Q: The target is the HTH LytTR-type domain-containing protein from Filimonas zeae.

Target sequence: MLIEGGKIYSTVITTTESILIRKPLTQLHQTVGYVQFCRVHTAYVVSLDHIVFFTAELINLGSREVPIGRTYREAFYKRITFLGE

Starting minibinder: GPSPNVRVRARRVGDRLRIDIRLSDGSRTRLRVPRRPVTYALPRVPRADVPALARRLRRRAARRGYETRFYLQPRNTLLVQFTPLELLNQ

Co-folded model of the target and the binder:
Amino acid sequence: MLIEGGKIYSTVITTTESILIRKPLTQLHQTVGYVQFCRVHTAYVVSLDHIVFFTAELINLGSREVPIGRTYREAFYKRITFLGE
Amino acid sequence: GPSPNVRVRARRVGDRLRIDIRLSDGSRTRLRVPRRPVTYALPRVPRADVPALARRLRRRAARRGYETRFYLQPRNTLLVQFTPLELLNQ
Repeated sequence: MLIEGGKIYSTVITTTESILIRKPLTQLHQTVGYVQFCRVHTAYVVSLDHIVFFTAELINLGSREVPIGRTYREAFYKRITFLGE
Repeated sequence: GPSPNVRVRARRVGDRLRIDIRLSDGSRTRLRVPRRPVTYALPRVPRADVPALARRLRRRAARRGYETRFYLQPRNTLLVQFTPLELLNQ
């Protein structure tokens, strides 16, 4: 659902548990490579399938909210909005 | 004519627009839309409901000063973007 991380460790947060992985967030995201995962902040990768709502600054995943980093915003919008209108 | 049993009601509650949605399968959703840009991901919206839902959401939101945009996503997810009209002049 959500991956939170930094330089050394990442935490995969699901609806039922949190799993600590000794792997930097960037490396974990690249390794997993699942299409539904999107980097949205220096510290966060989110599952696009679990977004409840978002604004320019934050994403609500239900029980958690995460910020959208300024440099990630354009790529996130491109990923989340590609059909319609 | 409308899709069967798609209903949308909207009213102002404090500083938010409250929108109540009932889909054709009887499922219900409530949105509390702040006076700023926000996009909701509505899961499990039957394809047959989409035209009526989009029309009714657009109409109700416009009467309350919001532009809406709609994006279809996989697995019957409908994104609804609300933007206060006052921000579109900037």

A: Every structure and binding outcome discussed here is a computed prediction, not a measurement.

Q: What does Tyr71Phe+Gln73Tyr do to the binder? Its Tyr71 rests against target Thr81, and its Gln73 hydrogen-bonds to the backbone of target Ile80.

A: The predicted effect is strongly negative, so the starting design remains the current lead. The mutant cannot be placed reliably on the target, which leaves no contacts to show which swap is responsible.

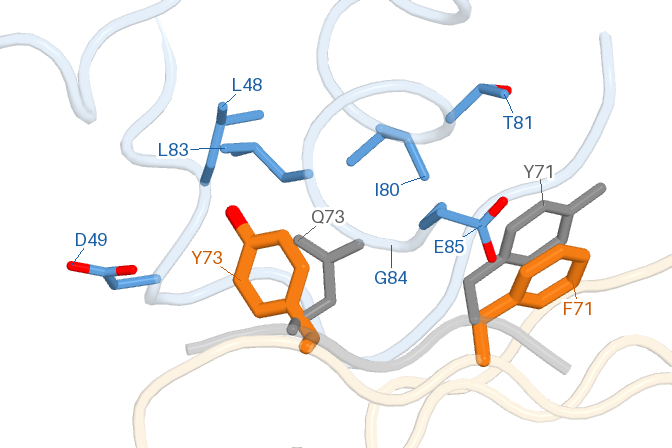
Tyr71Phe+Gln73Tyr near target Ile80, Thr81 and Leu83, with old side chains gray, new ones orange and target residues blue. Here and below, any dashes link polar atoms that lie close in one sampled model; the description keeps to bonds found in a majority of the models.

Q: What about Ile19Val? Ile19, in the binder's second strand, has no consistent contact with the target.

A: The predicted effect is neutral, and the swap is dropped. Valine makes no lasting contact either, so losing one methyl group here probably matters little.

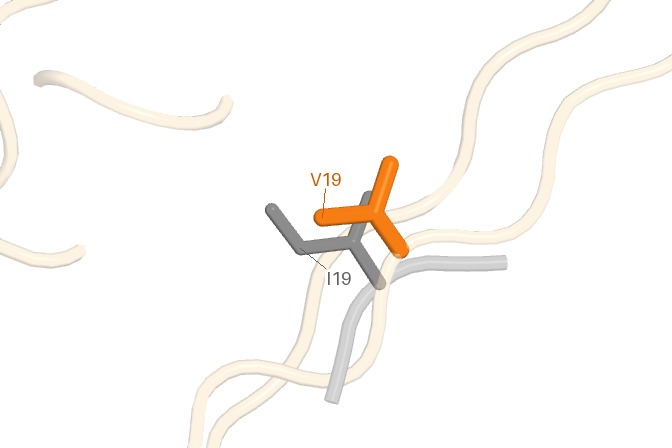
Ile19Val, with no target residue near enough to draw.

Q: And Ala41Leu+Gln73Leu? Binder Ala41, in strand four, pairs its backbone with target Val52, while binder Gln73 bonds to target Ile80.

A: The prediction hardly moves, so neither is kept. Leu41 preserves the backbone bond and leans on target Ile51 and Phe54. Leu73 meets target Leu83, but binder Tyr71 loses target Thr81. The gains and losses may cancel.

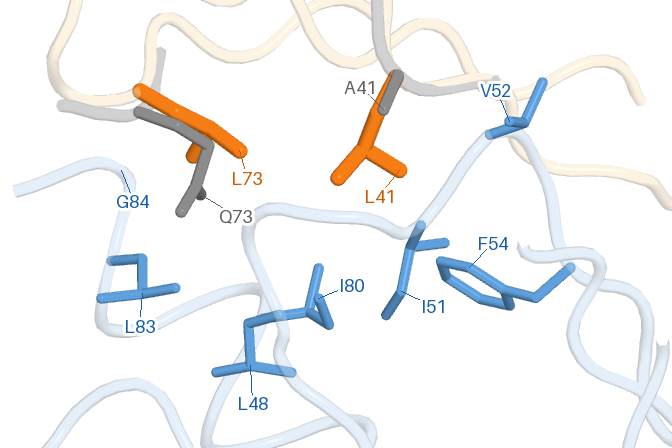
Ala41Leu+Gln73Leu with target Ile51, Val52, Phe54, Ile80 and Leu83.

Q: How does Pro37Lys+Gln73Tyr fare? The binder's loop residue Pro37 grazes target Thr55, and Gln73 has its bond to target Ile80.

A: This mutant has a negative predicted effect and is set aside. Lys37 still only grazes Thr55, while Tyr73 lies against target Ile80 and Leu83 without the hydrogen bond. Both mutants carrying Tyr73 lose ground, so a bulky ring may fit poorly, though neither isolates it.

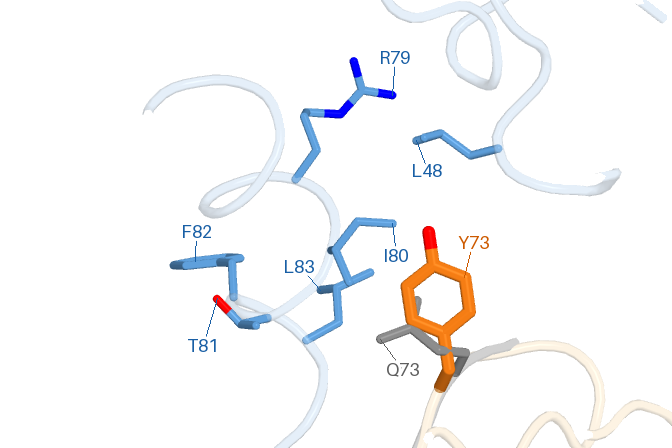
Gln73Tyr beside target Ile80, Thr81 and Leu83.

Q: What happens with Leu23Asp? Leu23 sits in the binder's second strand, without a stable target contact.

A: It comes out neutral in the prediction, and the current lead stands. Aspartate does not engage the target either, which may be why the added charge makes little difference.

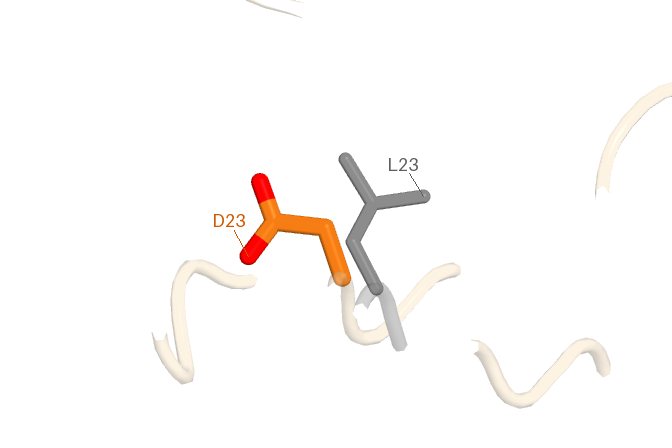
Leu23Asp, with no target residue in drawing range.

Q: And Tyr40Lys+Leu72Asn? Binder Tyr40 sits against target Phe53, and binder Leu72 just brushes target Leu83.

A: A large negative effect is predicted, with no dependable bound arrangement, and both swaps are discarded. Losing the aromatic contact with Phe53 could explain it, but asparagine also tends to suit strands poorly, and the two causes cannot be separated.

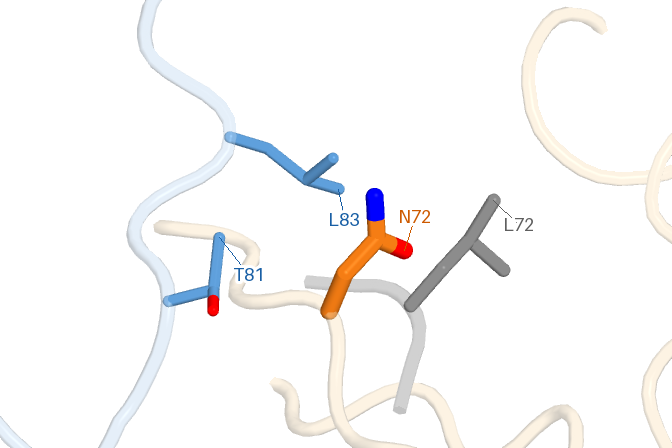
Leu72Asn next to target Thr81 and Leu83.

Q: What of Arg36Glu+Pro43Arg? The binder's loop residue Arg36 skims target Glu57, and its Pro43, in strand four, has no regular partner on the target.

A: The predicted effect is positive, making this mutant the current lead. Glu36 holds no contact, but Arg43 hydrogen-bonds to the backbone of target Leu48, Asp49 and Ile51 and rests on Asp49. Arginine's reach and multiple donors plausibly suit this loop's carbonyls, although either swap could contribute.

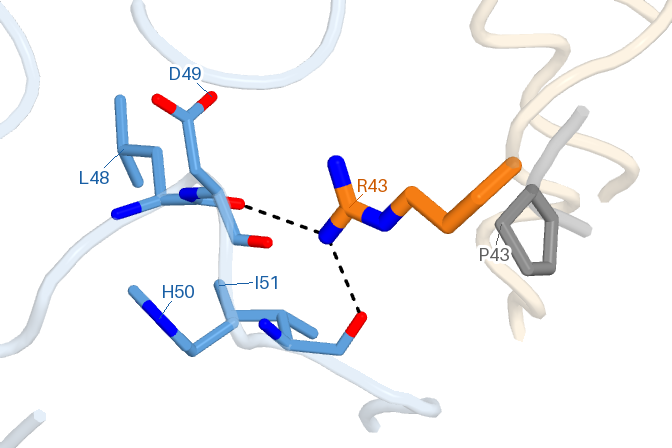
Pro43Arg at target Leu48, Asp49, His50 and Ile51.

Q: From there, what does Arg32Glu+Glu67His do? These binder residues, in strands three and five, have no persistent target contacts.

A: Essentially no change is predicted, so the pair is left behind. Neither new side chain settles against the target, which fits that result.

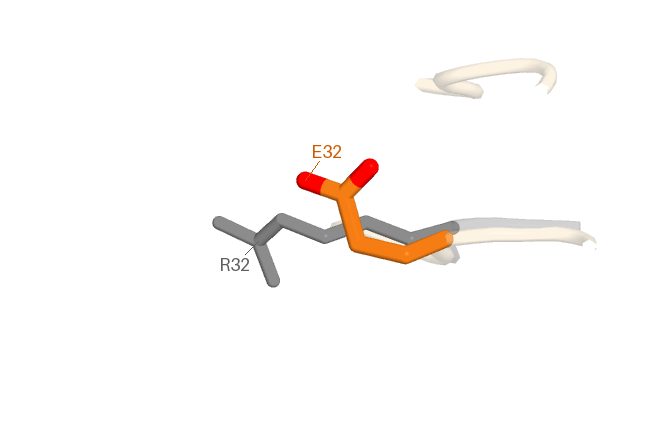
Arg32Glu, with no target residue close enough to show.

Q: And Arg32Glu alone, where the binder's arginine has no regular target partner?

A: Again the predicted effect is neutral, and Arg32 stays. Glutamate finds no partner either, suggesting that the interface is indifferent to this charge.

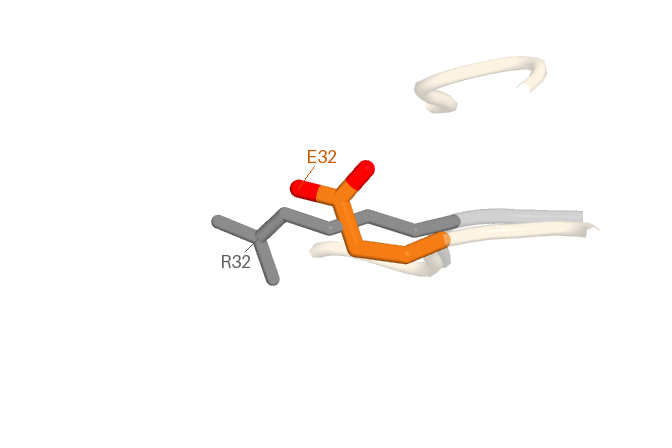
Arg32Glu, too far from the target for its residues to appear.

Q: How about Leu23Asp+Glu67His? Neither binder position has a sustained contact with the target.

A: Together they have a positive predicted effect, and both join the current lead. Asp23 and His67 make no sustained contacts themselves, but binder Leu72 gains a backbone hydrogen bond with target Gly84. Each swap appears earlier in a neutral mutant, so the benefit may be indirect and depend on context. Their own contacts do not explain it.

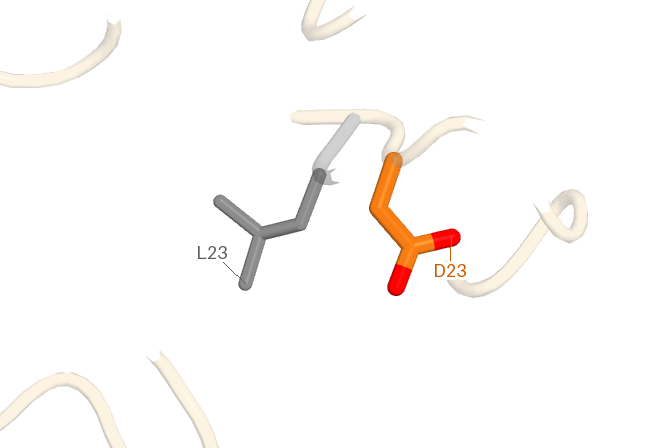
Leu23Asp, with no target residue nearby to display.

Q: What comes of Arg43Trp+Pro74Trp? Binder Arg43 bonds to the backbone of target Leu48, Asp49 and Ile51, and the binder's loop residue Pro74 lies on target Leu83.

A: The prediction turns sharply negative, and neither swap survives. Trp43 has no stable contact, and Trp74 only skims target Asp49 and Phe82. Binder Leu72 loses its bond to target Gly84, and binder Gln73 comes off target Leu83. Two large rings may be hard to accommodate, disturbing strand five.

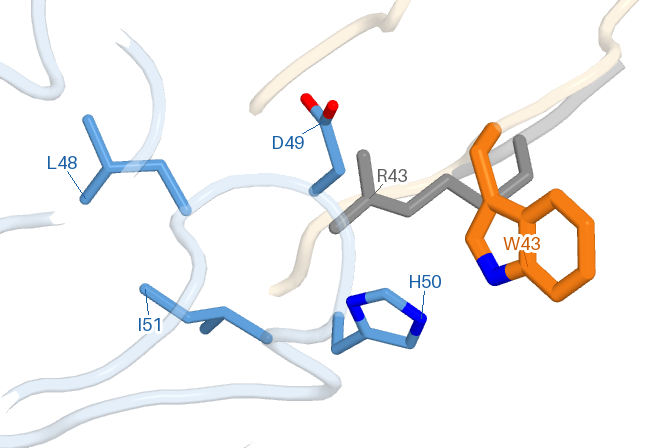
Arg43Trp alongside target Leu48, Asp49, His50 and Ile51.

Q: And Arg43Tyr+Arg75Asn? Binder Arg43 holds that same target loop, where binder Arg75 forms a salt bridge with target Asp49.

A: Here the predicted effect is negative, so both arginines remain. Tyr43 touches target Asp49 and Ile51 and bonds to their backbone, but Asn75 scarcely reaches Asp49, and binder Leu72 loses its bond to target Gly84. Removing both positive charges beside an aspartate is a plausible cause.

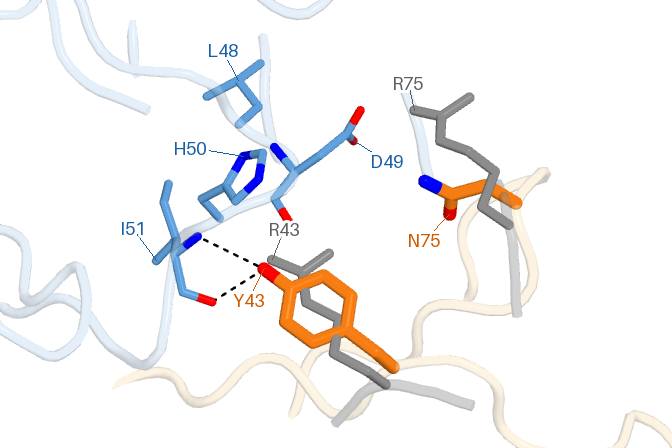
Arg43Tyr+Arg75Asn around target Leu48, Asp49, His50 and Ile51.

Q: What does Gln73Leu do by itself? Binder Gln73, in strand five, now touches target Leu83 and Gly84 as well as bonding to the Ile80 backbone.

A: Its predicted effect is positive, and this becomes the current lead. Leu73 nestles against target Ile80 and the binder shifts position. Binder His67 now hydrogen-bonds to target Glu85, and binder Arg69 meets target Phe82. In exchange, binder Leu72 and Pro74 give up their respective links to target Gly84 and Leu83. Leucine probably suits the nonpolar Ile80, but context seems to matter, since it is neutral alongside Ala41Leu in the starting design.

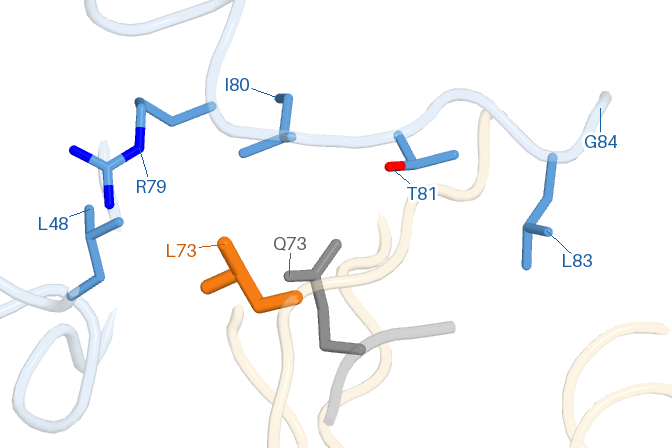
Gln73Leu among target Ile80, Thr81, Leu83 and Gly84.

Q: How does Val50Ala+Arg75Lys compare? Val50, in the binder's helix, lightly touches target Leu83, and binder Arg75 pairs with target Asp49.

A: It is predicted to be level with the current lead and is not adopted. Ala50 still brushes Leu83, while Lys75 lies against Asp49 and keeps the salt bridge. Either positive side chain appears to serve.

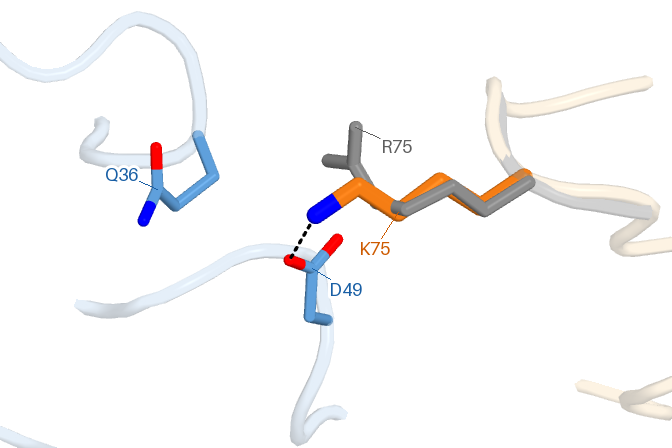
Arg75Lys near target Gln36 and Asp49.

Q: And Leu72Asp? Binder Leu72 now pairs its backbone with target Thr81 and leans on target Leu83.

A: A neutral effect is predicted, so leucine stays. Asp72 retains both interactions, though binder Arg69 and Phe70 no longer press against target Glu85 and Leu83, respectively. This position may work mainly through its backbone.

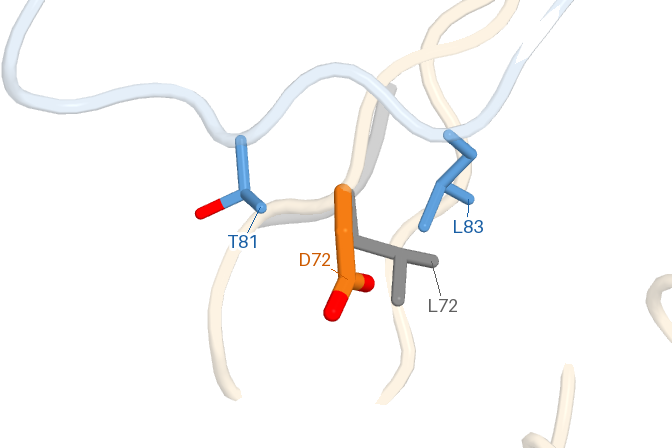
Leu72Asp beside target Thr81 and Leu83.

Q: What about Arg43Lys+Tyr71Leu? Binder Arg43 bonds to target Leu48, Asp49 and Ile51, while binder Tyr71 spans target Ile80, Thr81 and Phe82.

A: The effect is predicted to be strongly negative, leaving the current lead in place. Lys43 bonds only to the Asp49 backbone, and Leu71 touches target Ile80 and Gly84. The binder moves: its Leu73 gains target Leu83, but its His67 and Arg69 lose target Glu85 and Phe82, respectively. Tyrosine's broad ring may help position strand five, though that swap is not isolated.

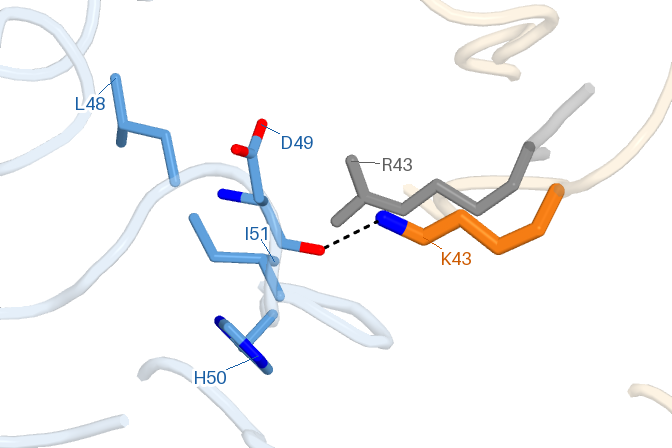
Arg43Lys facing target Leu48, Asp49, His50 and Ile51.

Q: What follows from Arg43Gly+Leu78Met? Binder Arg43 has its bonds to the target loop, and binder Leu78, in strand six, grazes target Leu83.

A: The predicted effect is neutral, and the current lead is unchanged. Neither new residue holds on to the target. Binder Pro74 gains target Leu48 and Arg79, while binder Arg69 and Leu73 stop resting on target Glu85 and Ile80. The new contacts may compensate, and Arg43's bonds appear dispensable in this setting.

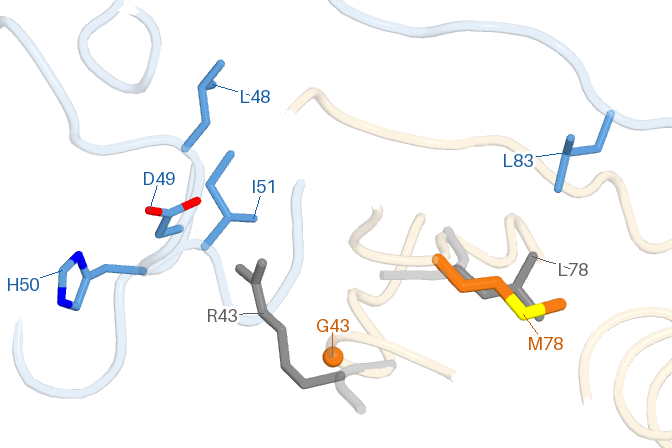
Arg43Gly+Leu78Met with target Leu48, Asp49, Ile51 and Leu83.

Q: And Arg43Lys+Leu72Met? Binder Arg43 bonds to the same loop, and binder Leu72 contacts target Thr81 and Leu83.

A: No appreciable effect is predicted, and neither swap is carried forward. Lys43 bonds to the backbone of target Asp49 and Ile51, and Met72 keeps leucine's contacts. Binder Arg75 gains target Gln36, while binder Phe70 stops leaning on target Leu83. Lysine's being tolerated here points toward Tyr71Leu as the likelier problem in the earlier pair.

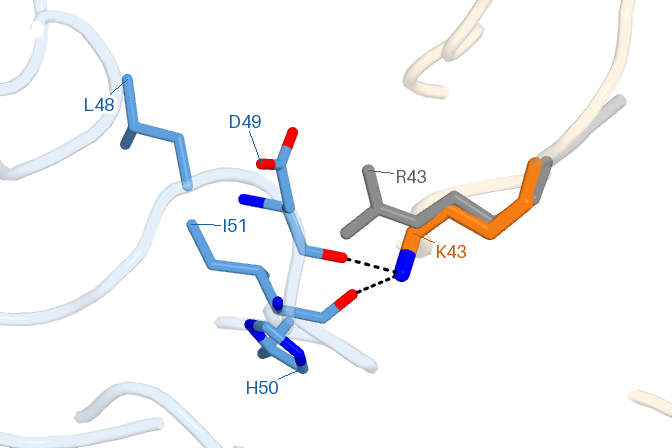
Arg43Lys next to target Leu48, Asp49, His50 and Ile51.

Q: How does Arg43Thr+Leu73Gln turn out? Binder Arg43 bonds to the target loop, and binder Leu73 sits against target Ile80.

A: The predicted effect is negative by a wide margin, so the mutant is dropped. Thr43 makes no lasting contact, and Gln73 bonds to the backbone of target Thr81. Binder His67 loses target Glu85, and binder Phe70 loses its backbone bond to target Gly84. Since even glycine can be tolerated at 43, undoing Leu73 is the likelier cause, though both may contribute.

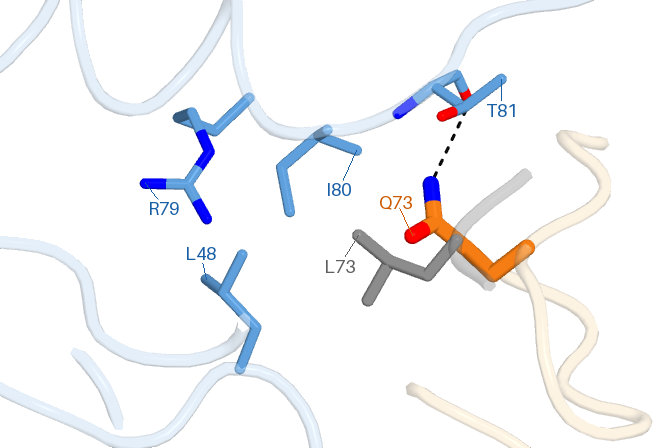
Leu73Gln near target Leu48, Arg79, Ile80 and Thr81.

Q: Which design is best overall?

A: The one carrying Leu23Asp+Arg36Glu+Pro43Arg+Glu67His+Gln73Leu. Relative to the start, the predicted effect is strongly positive, and the interface is modelled with confidence.

Its sequence: GPSPNVRVRARRVGDRLRIDIRDSDGSRTRLRVPREPVTYALRRVPRADVPALARRLRRRAARRGYHTRFYLLPRNTLLVQFTPLELLNQ

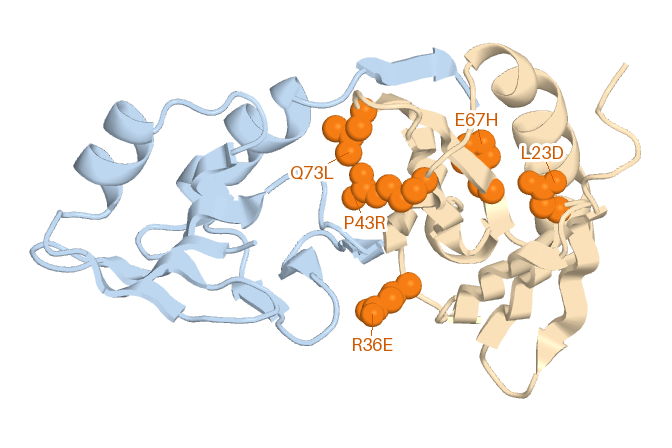
The whole final complex, with the target pale blue, the binder pale orange and side chains that differ from the start as orange spheres.

Q: What does this target want from a binder?

A: The predictions favor backbone pairing with two target strands, supported by nonpolar side chains. In binder strand four, Thr39 and Ala41 pair with target Phe54 and Val52, while binder Val38 and Tyr40 cover target Phe53. In strand five, Phe70 pairs with target Leu83 and Gly84, and Leu72 with target Thr81. Tyrosine at binder position 71 and leucine at 73 are favored, joining binder Leu79 around target Ile80.

Polar contacts flank this core. Target Asp49 takes a positive partner at binder position 75, either arginine or lysine. Binder Arg43 bonds to the neighboring backbone but can be replaced in some settings. Target Glu85 is met by binder Arg58, His67 and Arg69.

The predictions disfavor replacing binder Tyr40 or Tyr71, putting tyrosine at 73 or restoring glutamine there, placing tryptophans at 43 and 74, and removing both positive charges near target Asp49. Those cautions come largely from paired swaps, so each residue's share remains uncertain.